Engineer: The target is a DNA-binding NarL/FixJ family response regulator from Dyadobacter: MYHILIIDDHPMVSVGVQAIIKTVVENSTIAFAYSFQEGLDVLAKTPVDLMVLDLAIPGSRGAEMIGAYREVQPDLKILVFSGRDELTNAPICLHRGANGFLHKNSFDSETAKAIRMILENKKYVSPKLKEAMLSNLMEGKSMQADPTAALTAREREVLGLLLTGKWLKSIADELNVKISTVGTQKNRIFKKMGVDNIVDLAKKFWYLEQSTADHL

The starting minibinder is: SEEERERVRQRLRRILREAFDKYLEGELGDEELQEYVRELREILERNRDLFSKKRFEKLKELFDHFSSPENFFDFLIIFFYLNVYGGRRFRQ

Folding the sequences together gives this model.
Amino acid sequence: MYHILIIDDHPMVSVGVQAIIKTVVENSTIAFAYSFQEGLDVLAKTPVDLMVLDLAIPGSRGAEMIGAYREVQPDLKILVFSGRDELTNAPICLHRGANGFLHKNSFDSETAKAIRMILENKKYVSPKLKEAMLSNLMEGKSMQADPTAALTAREREVLGLLLTGKWLKSIADELNVKISTVGTQKNRIFKKMGVDNIVDLAKKFWYLEQSTADHL
Amino acid sequence: SEEERERVRQRLRRILREAFDKYLEGELGDEELQEYVRELREILERNRDLFSKKRFEKLKELFDHFSSPENFFDFLIIFFYLNVYGGRRFRQ
Repeated sequence: MYHILIIDDHPMVSVGVQAIIKTVVENSTIAFAYSFQEGLDVLAKTPVDLMVLDLAIPGSRGAEMIGAYREVQPDLKILVFSGRDELTNAPICLHRGANGFLHKNSFDSETAKAIRMILENKKYVSPKLKEAMLSNLMEGKSMQADPTAALTAREREVLGLLLTGKWLKSIADELNVKISTVGTQKNRIFKKMGVDNIVDLAKKFWYLEQSTADHL
Repeated sequence: SEEERERVRQRLRRILREAFDKYLEGELGDEELQEYVRELREILERNRDLFSKKRFEKLKELFDHFSSPENFFDFLIIFFYLNVYGGRRFRQ
């Protein structure tokens, strides 16, 4: 008997995922939540084997929700089920501990496979993402523009200060702006860099710092 | 030659794919990972002249971080993430 929680604020999506789950597992109970907070409330009351998590729900914290839910139930398995672009969004979700990432346009057979694998204590990475990761590693070609190129001059200045470990108040004082302005710019930087926190930003910057001087 | 370069890339890719598949299945242990890492390092060092200096150093640094199956997965994900988004130094 598996206890499965589907978190999506579109009821037709939840019904569709439920139908697929019923083809994969003979005995399951399926609960629904429609927001980040409802997900927390369910986990506080009921053990869950698998969560199917949409990132675009009320109260969403993006990929940070994975860690937040895992704090309530450390053994919770999480399949992210998202309409967001897989190549740009799946890496951070997997890094945050998701057991898989599946795009909402995936075939029912692939969705069923992902659910089955995760319930068997395996991880799901789509064939597309796996091949992109391995191919990109060996060939070194970018599939997307440098995300730091999308930062404004001010955002780049704030990024540099964040990476030195300065507090937002110190940055605001140095730049002669309000703390709220720095906070807004920090959030914009995080969004543009595809990260949710300063630790992951620092890891991304560490890899950038390891690049030698050749800029091609 | 470009043919040699491609053969080496294919060898590295096959080893990484095998290790990655085992990790996804929950079958990659610490000892087995280190054997994969040893093989990856040997291939990279033996074929140093086929890589640009920048490329060689990036791969060497990446392989040095493969200290456990979880680190293998995490740094492979981070390396891909950085390559997809590209990297520029923020220094002036």

Analyst: All structures and binding effects here are computed predictions, not measurements.

Engineer: The first round changes binder Leu12 to Phe, Phe80 to Arg and Arg91 to Phe. Leu12 touches target Met138, Phe80 sits among target Pro91, Leu129, Ala132, Met133 and Asn136, and Arg91 has no stable partner. What happens?

Analyst: The set is predicted to be strongly deleterious, with no reliable placement of the binder. Putting a charge in that mostly nonpolar pocket is one plausible cause.

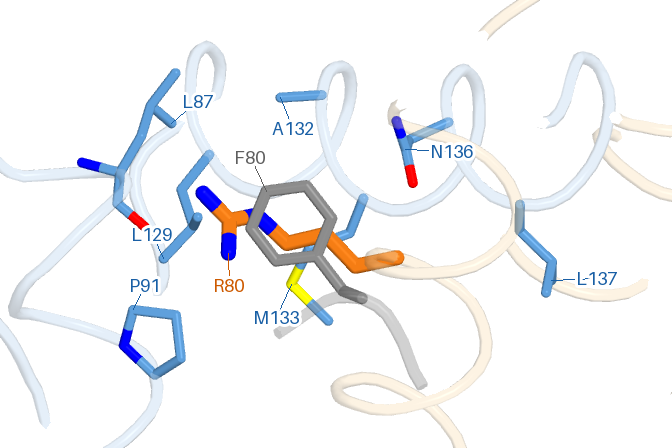
Binder Phe80 to Arg, overlaid on the parent pose, with the old side chain gray, the new orange, and target residues including Pro91 and Met133 blue. Each close-up shows one of several predicted models, with close polar atoms joined by dashes; the text follows the consensus of the predictions, so the two can differ.

Engineer: What about Leu12 to Phe, Leu16 to Tyr and Phe80 to Leu? Leu16, in helix 1, rests against target Leu137.

Analyst: This is a far poorer predicted binder, again without a clear placement. Larger rings may crowd helix 1, while leucine may underfill the pocket.

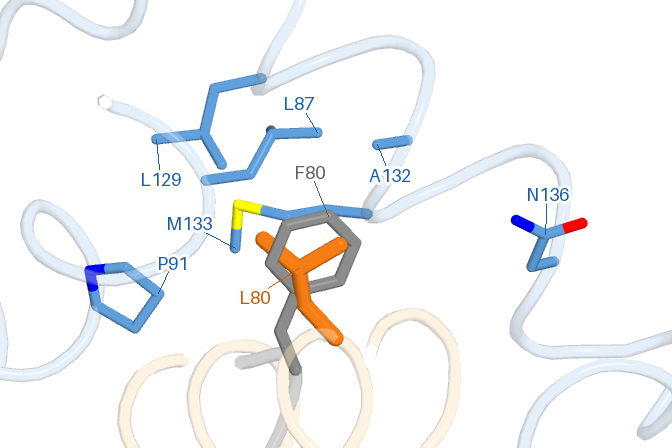
Binder Phe80 to Leu among target Pro91, Leu129 and Met133.

Engineer: And Leu59 to Glu with Tyr85 to Met? Leu59 contacts target Leu137, and Tyr85 hydrogen-bonds to target Thr88's backbone.

Analyst: Strongly deleterious, by prediction. No dependable complex emerges, perhaps because a carboxylate suits target Leu137 poorly.

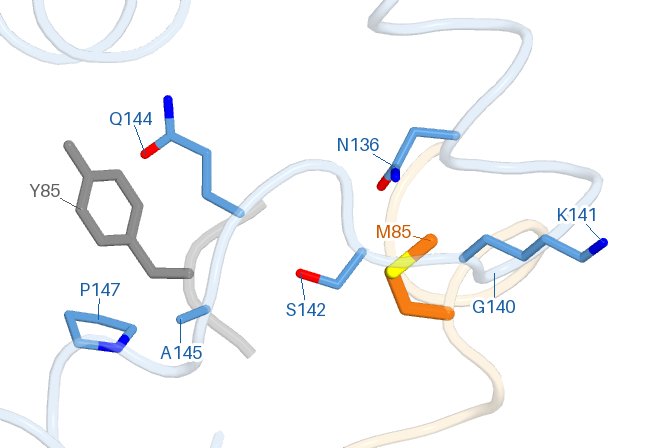
Binder Tyr85 to Met, overlaid on the parent pose, near target Asn136, Ser142 and Pro147.

Engineer: Next come Arg13 to His, His65 to Gln and Phe80 to Val in the pocket. Arg13 forms a salt bridge with target Glu139, and His65 grazes target Trp206.

Analyst: That gives a poorer predicted binder, of uncertain placement. Valine probably covers too little of the pocket, though its effect is not isolated.

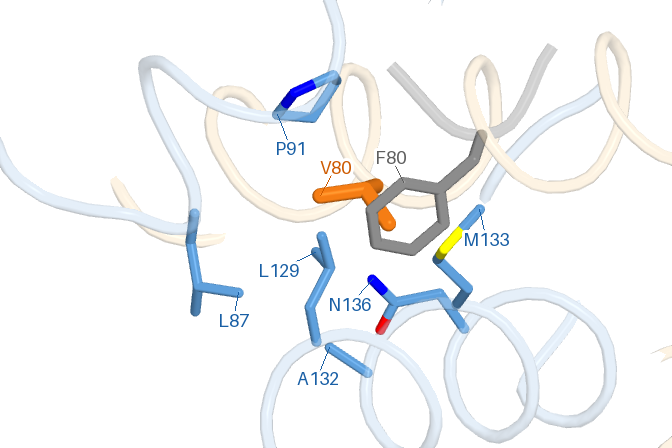
Binder Phe80 to Val among target Pro91, Ala132 and Met133.

Engineer: How about Leu12 to Val, Leu16 to Ile and Arg17 to Gln? The leucines meet target Met138 and Leu137, while Arg17 pairs with target Glu131 and touches Leu134.

Analyst: The combination is predicted to be neutral. All three keep their nonpolar contacts. The binder shifts and its Arg13 trades target Glu139 for Glu131, possibly compensating for Arg17.

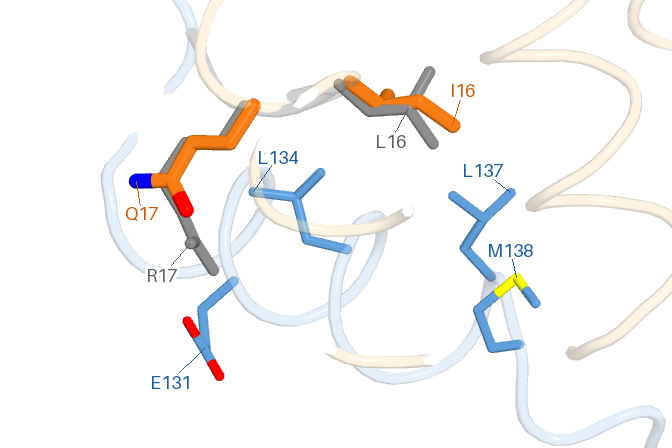
Binder Leu16 to Ile and Arg17 to Gln beside target Glu131, Leu134 and Leu137.

Engineer: Consider Arg13 to Met and Phe79 to Arg. Arg13 contacts target Ser135 and Glu139; Phe79, in helix 4, leans on target Leu137.

Analyst: The pair is predicted to be beneficial and enters the parent sequence. Met13 lies across target Leu134, Ser135 and Met138, and Arg79 makes a backbone hydrogen bond with target Asn136. Binder Phe75 and Leu76 move onto target Leu137, so broader nonpolar packing may outweigh the lost salt bridge.

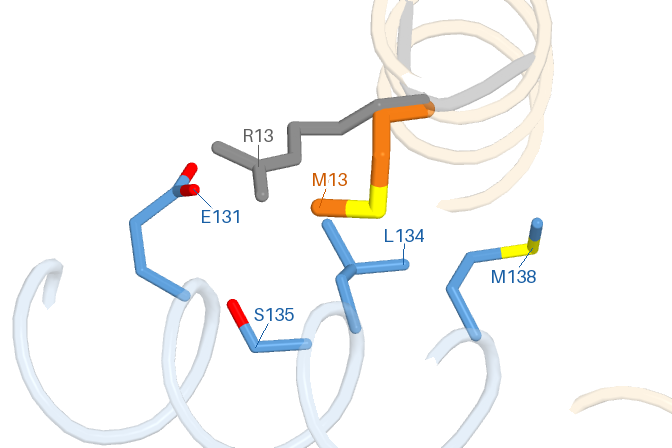
Binder Arg13 to Met, with the old binder overlaid, beside target Leu134, Ser135 and Met138.

Engineer: From there, what do Leu16 to Gln and Ile77 to Trp do? Leu16 touches target Leu137 and Met138, and Ile77 nestles against target Pro91, Leu94, His95 and Met133.

Analyst: They make a much poorer predicted binder, with no trustworthy placement. Tryptophan may be too bulky and glutamine too polar for these sites.

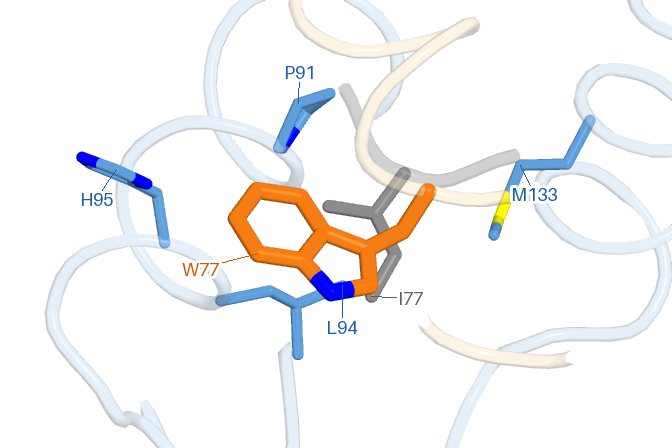
Binder Ile77 to Trp against target Pro91, Leu94, His95 and Met133.

Engineer: And Glu25 to Ala, Arg55 to Glu and Arg89 to Tyr? Glu25 pairs with target Lys122, Arg55 hydrogen-bonds to target Met138's backbone, and loop residue Arg89 has no regular contact.

Analyst: The predicted effect is neutral. Both polar interactions disappear, while Tyr89 reaches target Lys204 and binder Arg9 bonds to target Met138's backbone, perhaps offsetting the losses.

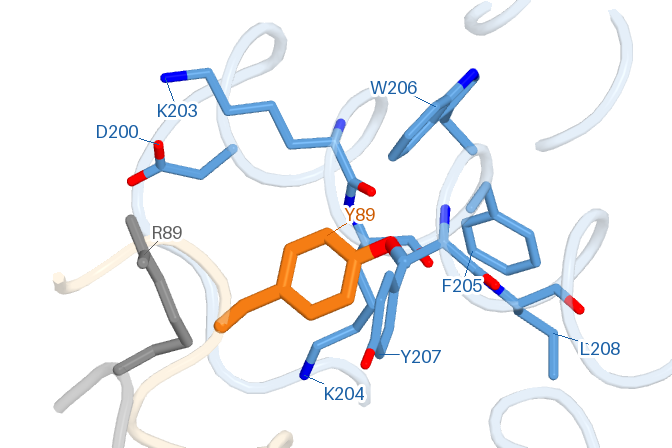
Binder Arg89 to Tyr, with the old binder overlaid, near target Lys204 and Tyr207.

Engineer: What of Lys58 to Tyr, Phe80 to Tyr and Tyr85 to Leu? Lys58, in helix 3, lacks a stable partner, Phe80 fills the pocket, and Tyr85 now hydrogen-bonds to target Met193 and Lys204.

Analyst: This is a better predicted binder and becomes the parent sequence. Tyr58 hydrogen-bonds to target Leu137's backbone and lies along the target loop from Gly140 to Met143. Tyr80 keeps the pocket contacts and adds a bond to target Leu87's backbone, while Leu85 touches target Lys204. Both new tyrosines may help by combining ring packing with hydrogen bonding.

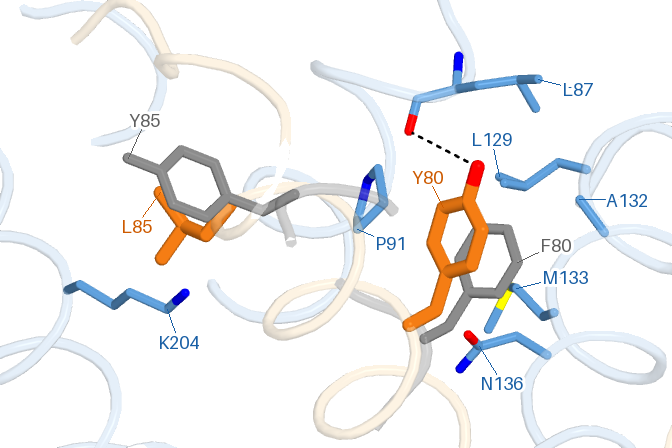
Binder Phe80 to Tyr and Tyr85 to Leu with target Leu87, Pro91, Met133 and Lys204.

Engineer: Now take Arg9 to Thr, Arg17 to Gln and Tyr58 to Leu. Arg9 brushes target Met138, Arg17 pairs with target Glu131, and Tyr58 lines that loop.

Analyst: These are predicted to be strongly deleterious. Thr9 touches target Met138, Gln17 loses the salt bridge, and Leu58 retains only target Met143, which binder Glu61 and His65 release. Gln17 is tolerated in an earlier round, so suspicion falls on the loosened loop.

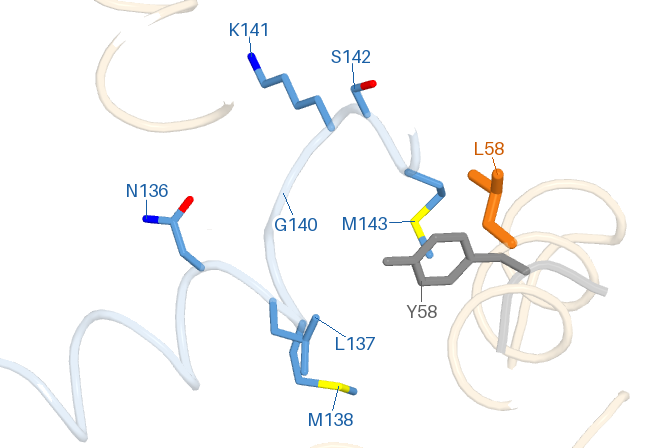
Binder Tyr58 to Leu beside target Leu137 and Gly140 through Met143.

Engineer: How do Leu76 to Arg and Val84 to Leu fare? Leu76 covers target Met133, Leu134 and Leu137, and Val84 touches target Thr88.

Analyst: The result is a far poorer predicted binder. It docks differently, with Arg76 skimming target His215 and Leu84 making no lasting contact. The nonpolar patch probably cannot accommodate arginine's charge.

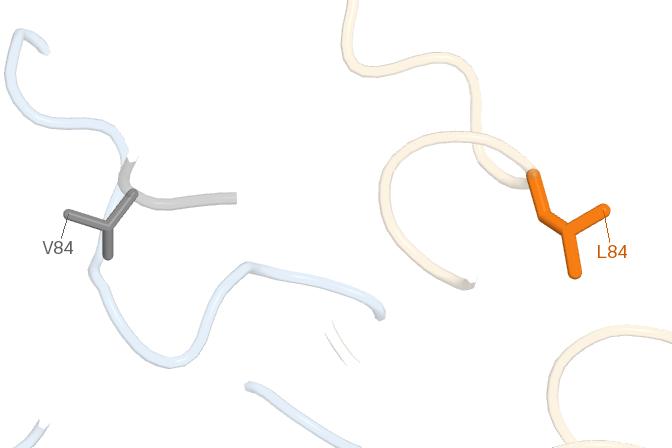
Binder Val84 to Leu, with the old binder overlaid and no target residue close enough to draw.

Engineer: What about Tyr58 to Leu, Phe73 to Leu and Leu82 to Arg? Tyr58 holds the loop, Phe73 meets target Lys123, and Leu82 meets target Pro147 and Tyr207.

Analyst: This round is also predicted to be strongly deleterious. Leu58 disengages, and Leu73 and Arg82 make only glancing contacts. The loop again looks important, although all three substitutions lose packing.

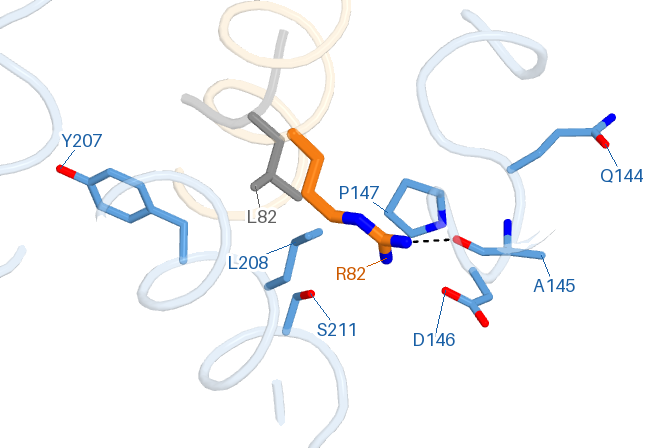
Binder Leu82 to Arg near target Pro147, Tyr207 and Leu208.

Engineer: Next are Arg9 to Lys, Met13 to Lys and Phe73 to Tyr. Arg9 grazes target Met138, Met13 covers target Leu134 and Met138, and Phe73 contacts target Lys123.

Analyst: Together they are predicted to be beneficial, giving a new parent sequence. Lys9 pairs with target Glu139, Lys13 pairs with target Glu131 and hydrogen-bonds to Ser135, and both lie against target Met138. Tyr73 keeps the old contact. Lysine's hydrocarbon stem and charged tip plausibly suit this nonpolar strip flanked by acids.

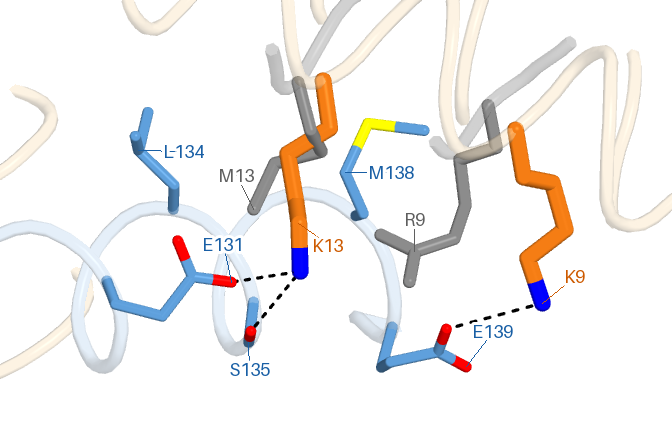
Binder Met13 to Lys and Arg9 to Lys facing target Glu131, Met138 and Glu139.

Engineer: And Ile78 to Glu with Arg89 to Tyr? Ile78 touches target His95, while Arg89 has no consistent partner.

Analyst: Neutral is the prediction, so the parent sequence stands. Glu78 still touches target His95 and Tyr89 stays free, suggesting that both positions are tolerant.

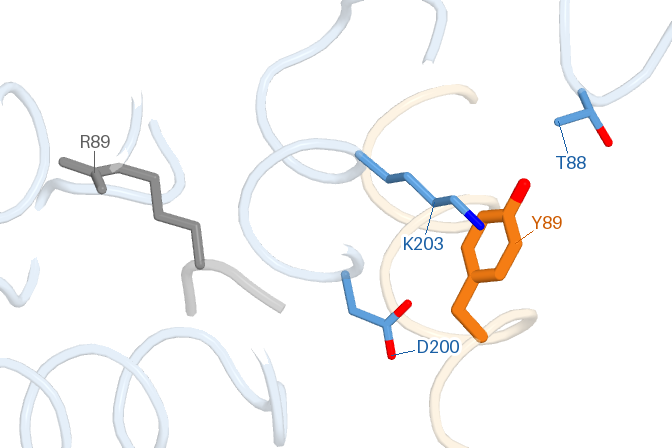
Binder Arg89 to Tyr, with the old binder overlaid, near target Thr88, Asp200 and Lys203.

Engineer: What follows from Glu25 to Ala, Asp64 to Gly and Arg88 to Gly? Only Glu25 has a stable partner, target Lys122.

Analyst: They are predicted to be neutral. Ala25 merely brushes that lysine, so the salt bridge again appears dispensable.

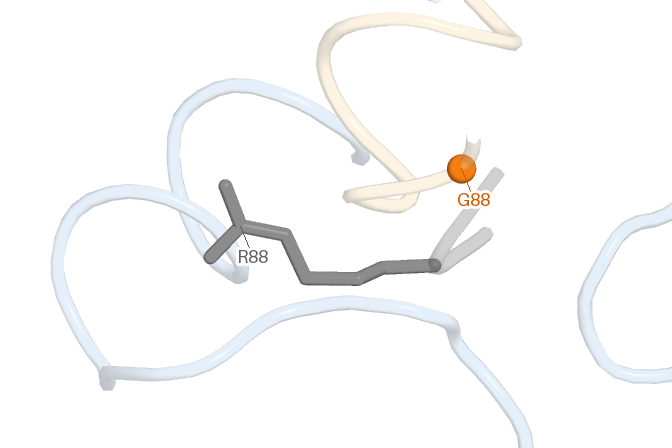
Binder Arg88 to Gly, with the old binder overlaid and no target residue within drawing range.

Engineer: How about Lys9 to Arg, Arg55 to Ser and Tyr80 to Leu? Lys9 pairs with target Glu139, Arg55 bonds to the target backbone at Met138 and Gly140, and Tyr80 occupies the pocket.

Analyst: That is a poorer predicted binder. Arg9 exchanges the salt bridge for a bond to target Met138's backbone, Ser55 loses contact, and Leu80 gives up target Leu87, Leu129 and Ala132. An underfilled pocket would fit earlier rounds, but any of these losses could contribute.

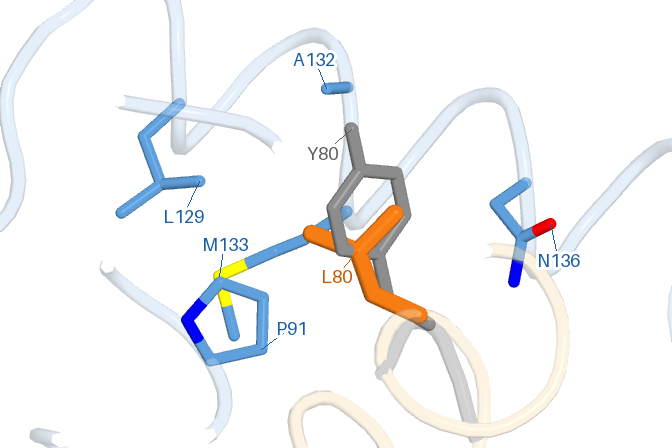
Binder Tyr80 to Leu, with the old binder overlaid, among target Pro91, Leu129 and Met133.

Engineer: Which design is best overall?

Analyst: The parent sequence from round thirteen is a far better predicted binder than the start, with a confidently modelled interface. It carries Lys9, Lys13, Tyr58, Tyr73, Arg79, Tyr80 and Leu85: SEEERERVKQRLKRILREAFDKYLEGELGDEELQEYVRELREILERNRDLFSKKRFEYLKELFDHFSSPENFYDFLIIRYYLNVLGGRRFRQ

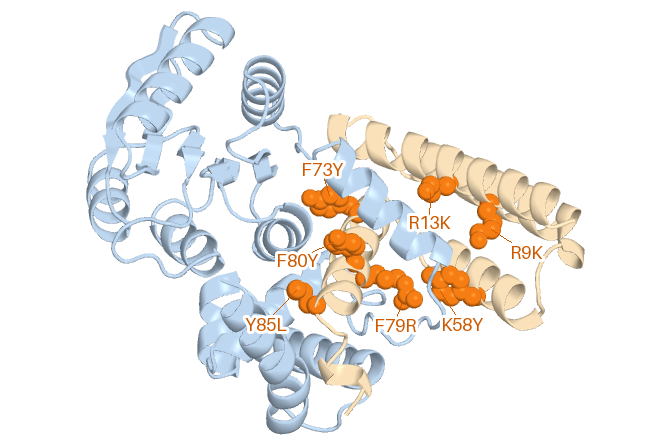
The final complex, with the target pale blue, the binder pale orange and side chains that differ from the start as orange spheres.

Engineer: What does this target want from a binder?

Analyst: The substitutions come in groups, so individual preferences are inferences. The predictions favor an aromatic ring at binder position 80, where tyrosine also reaches target Leu87's backbone, and tyrosine at 58 along the target's Gly140 to Met143 loop. They favor moderately sized aliphatic residues at binder positions 12, 16, 59, 76 and 77, around target Met133, Leu137 and Met138. Lysines at 9 and 13 suit the flanking target glutamates, while binder positions 25, 64, 78, 88 and 89 appear tolerant. The changes to avoid are charge at 59, 76 or 80, smaller side chains at 58 or 80, and bulky rings at 12, 16 or 77.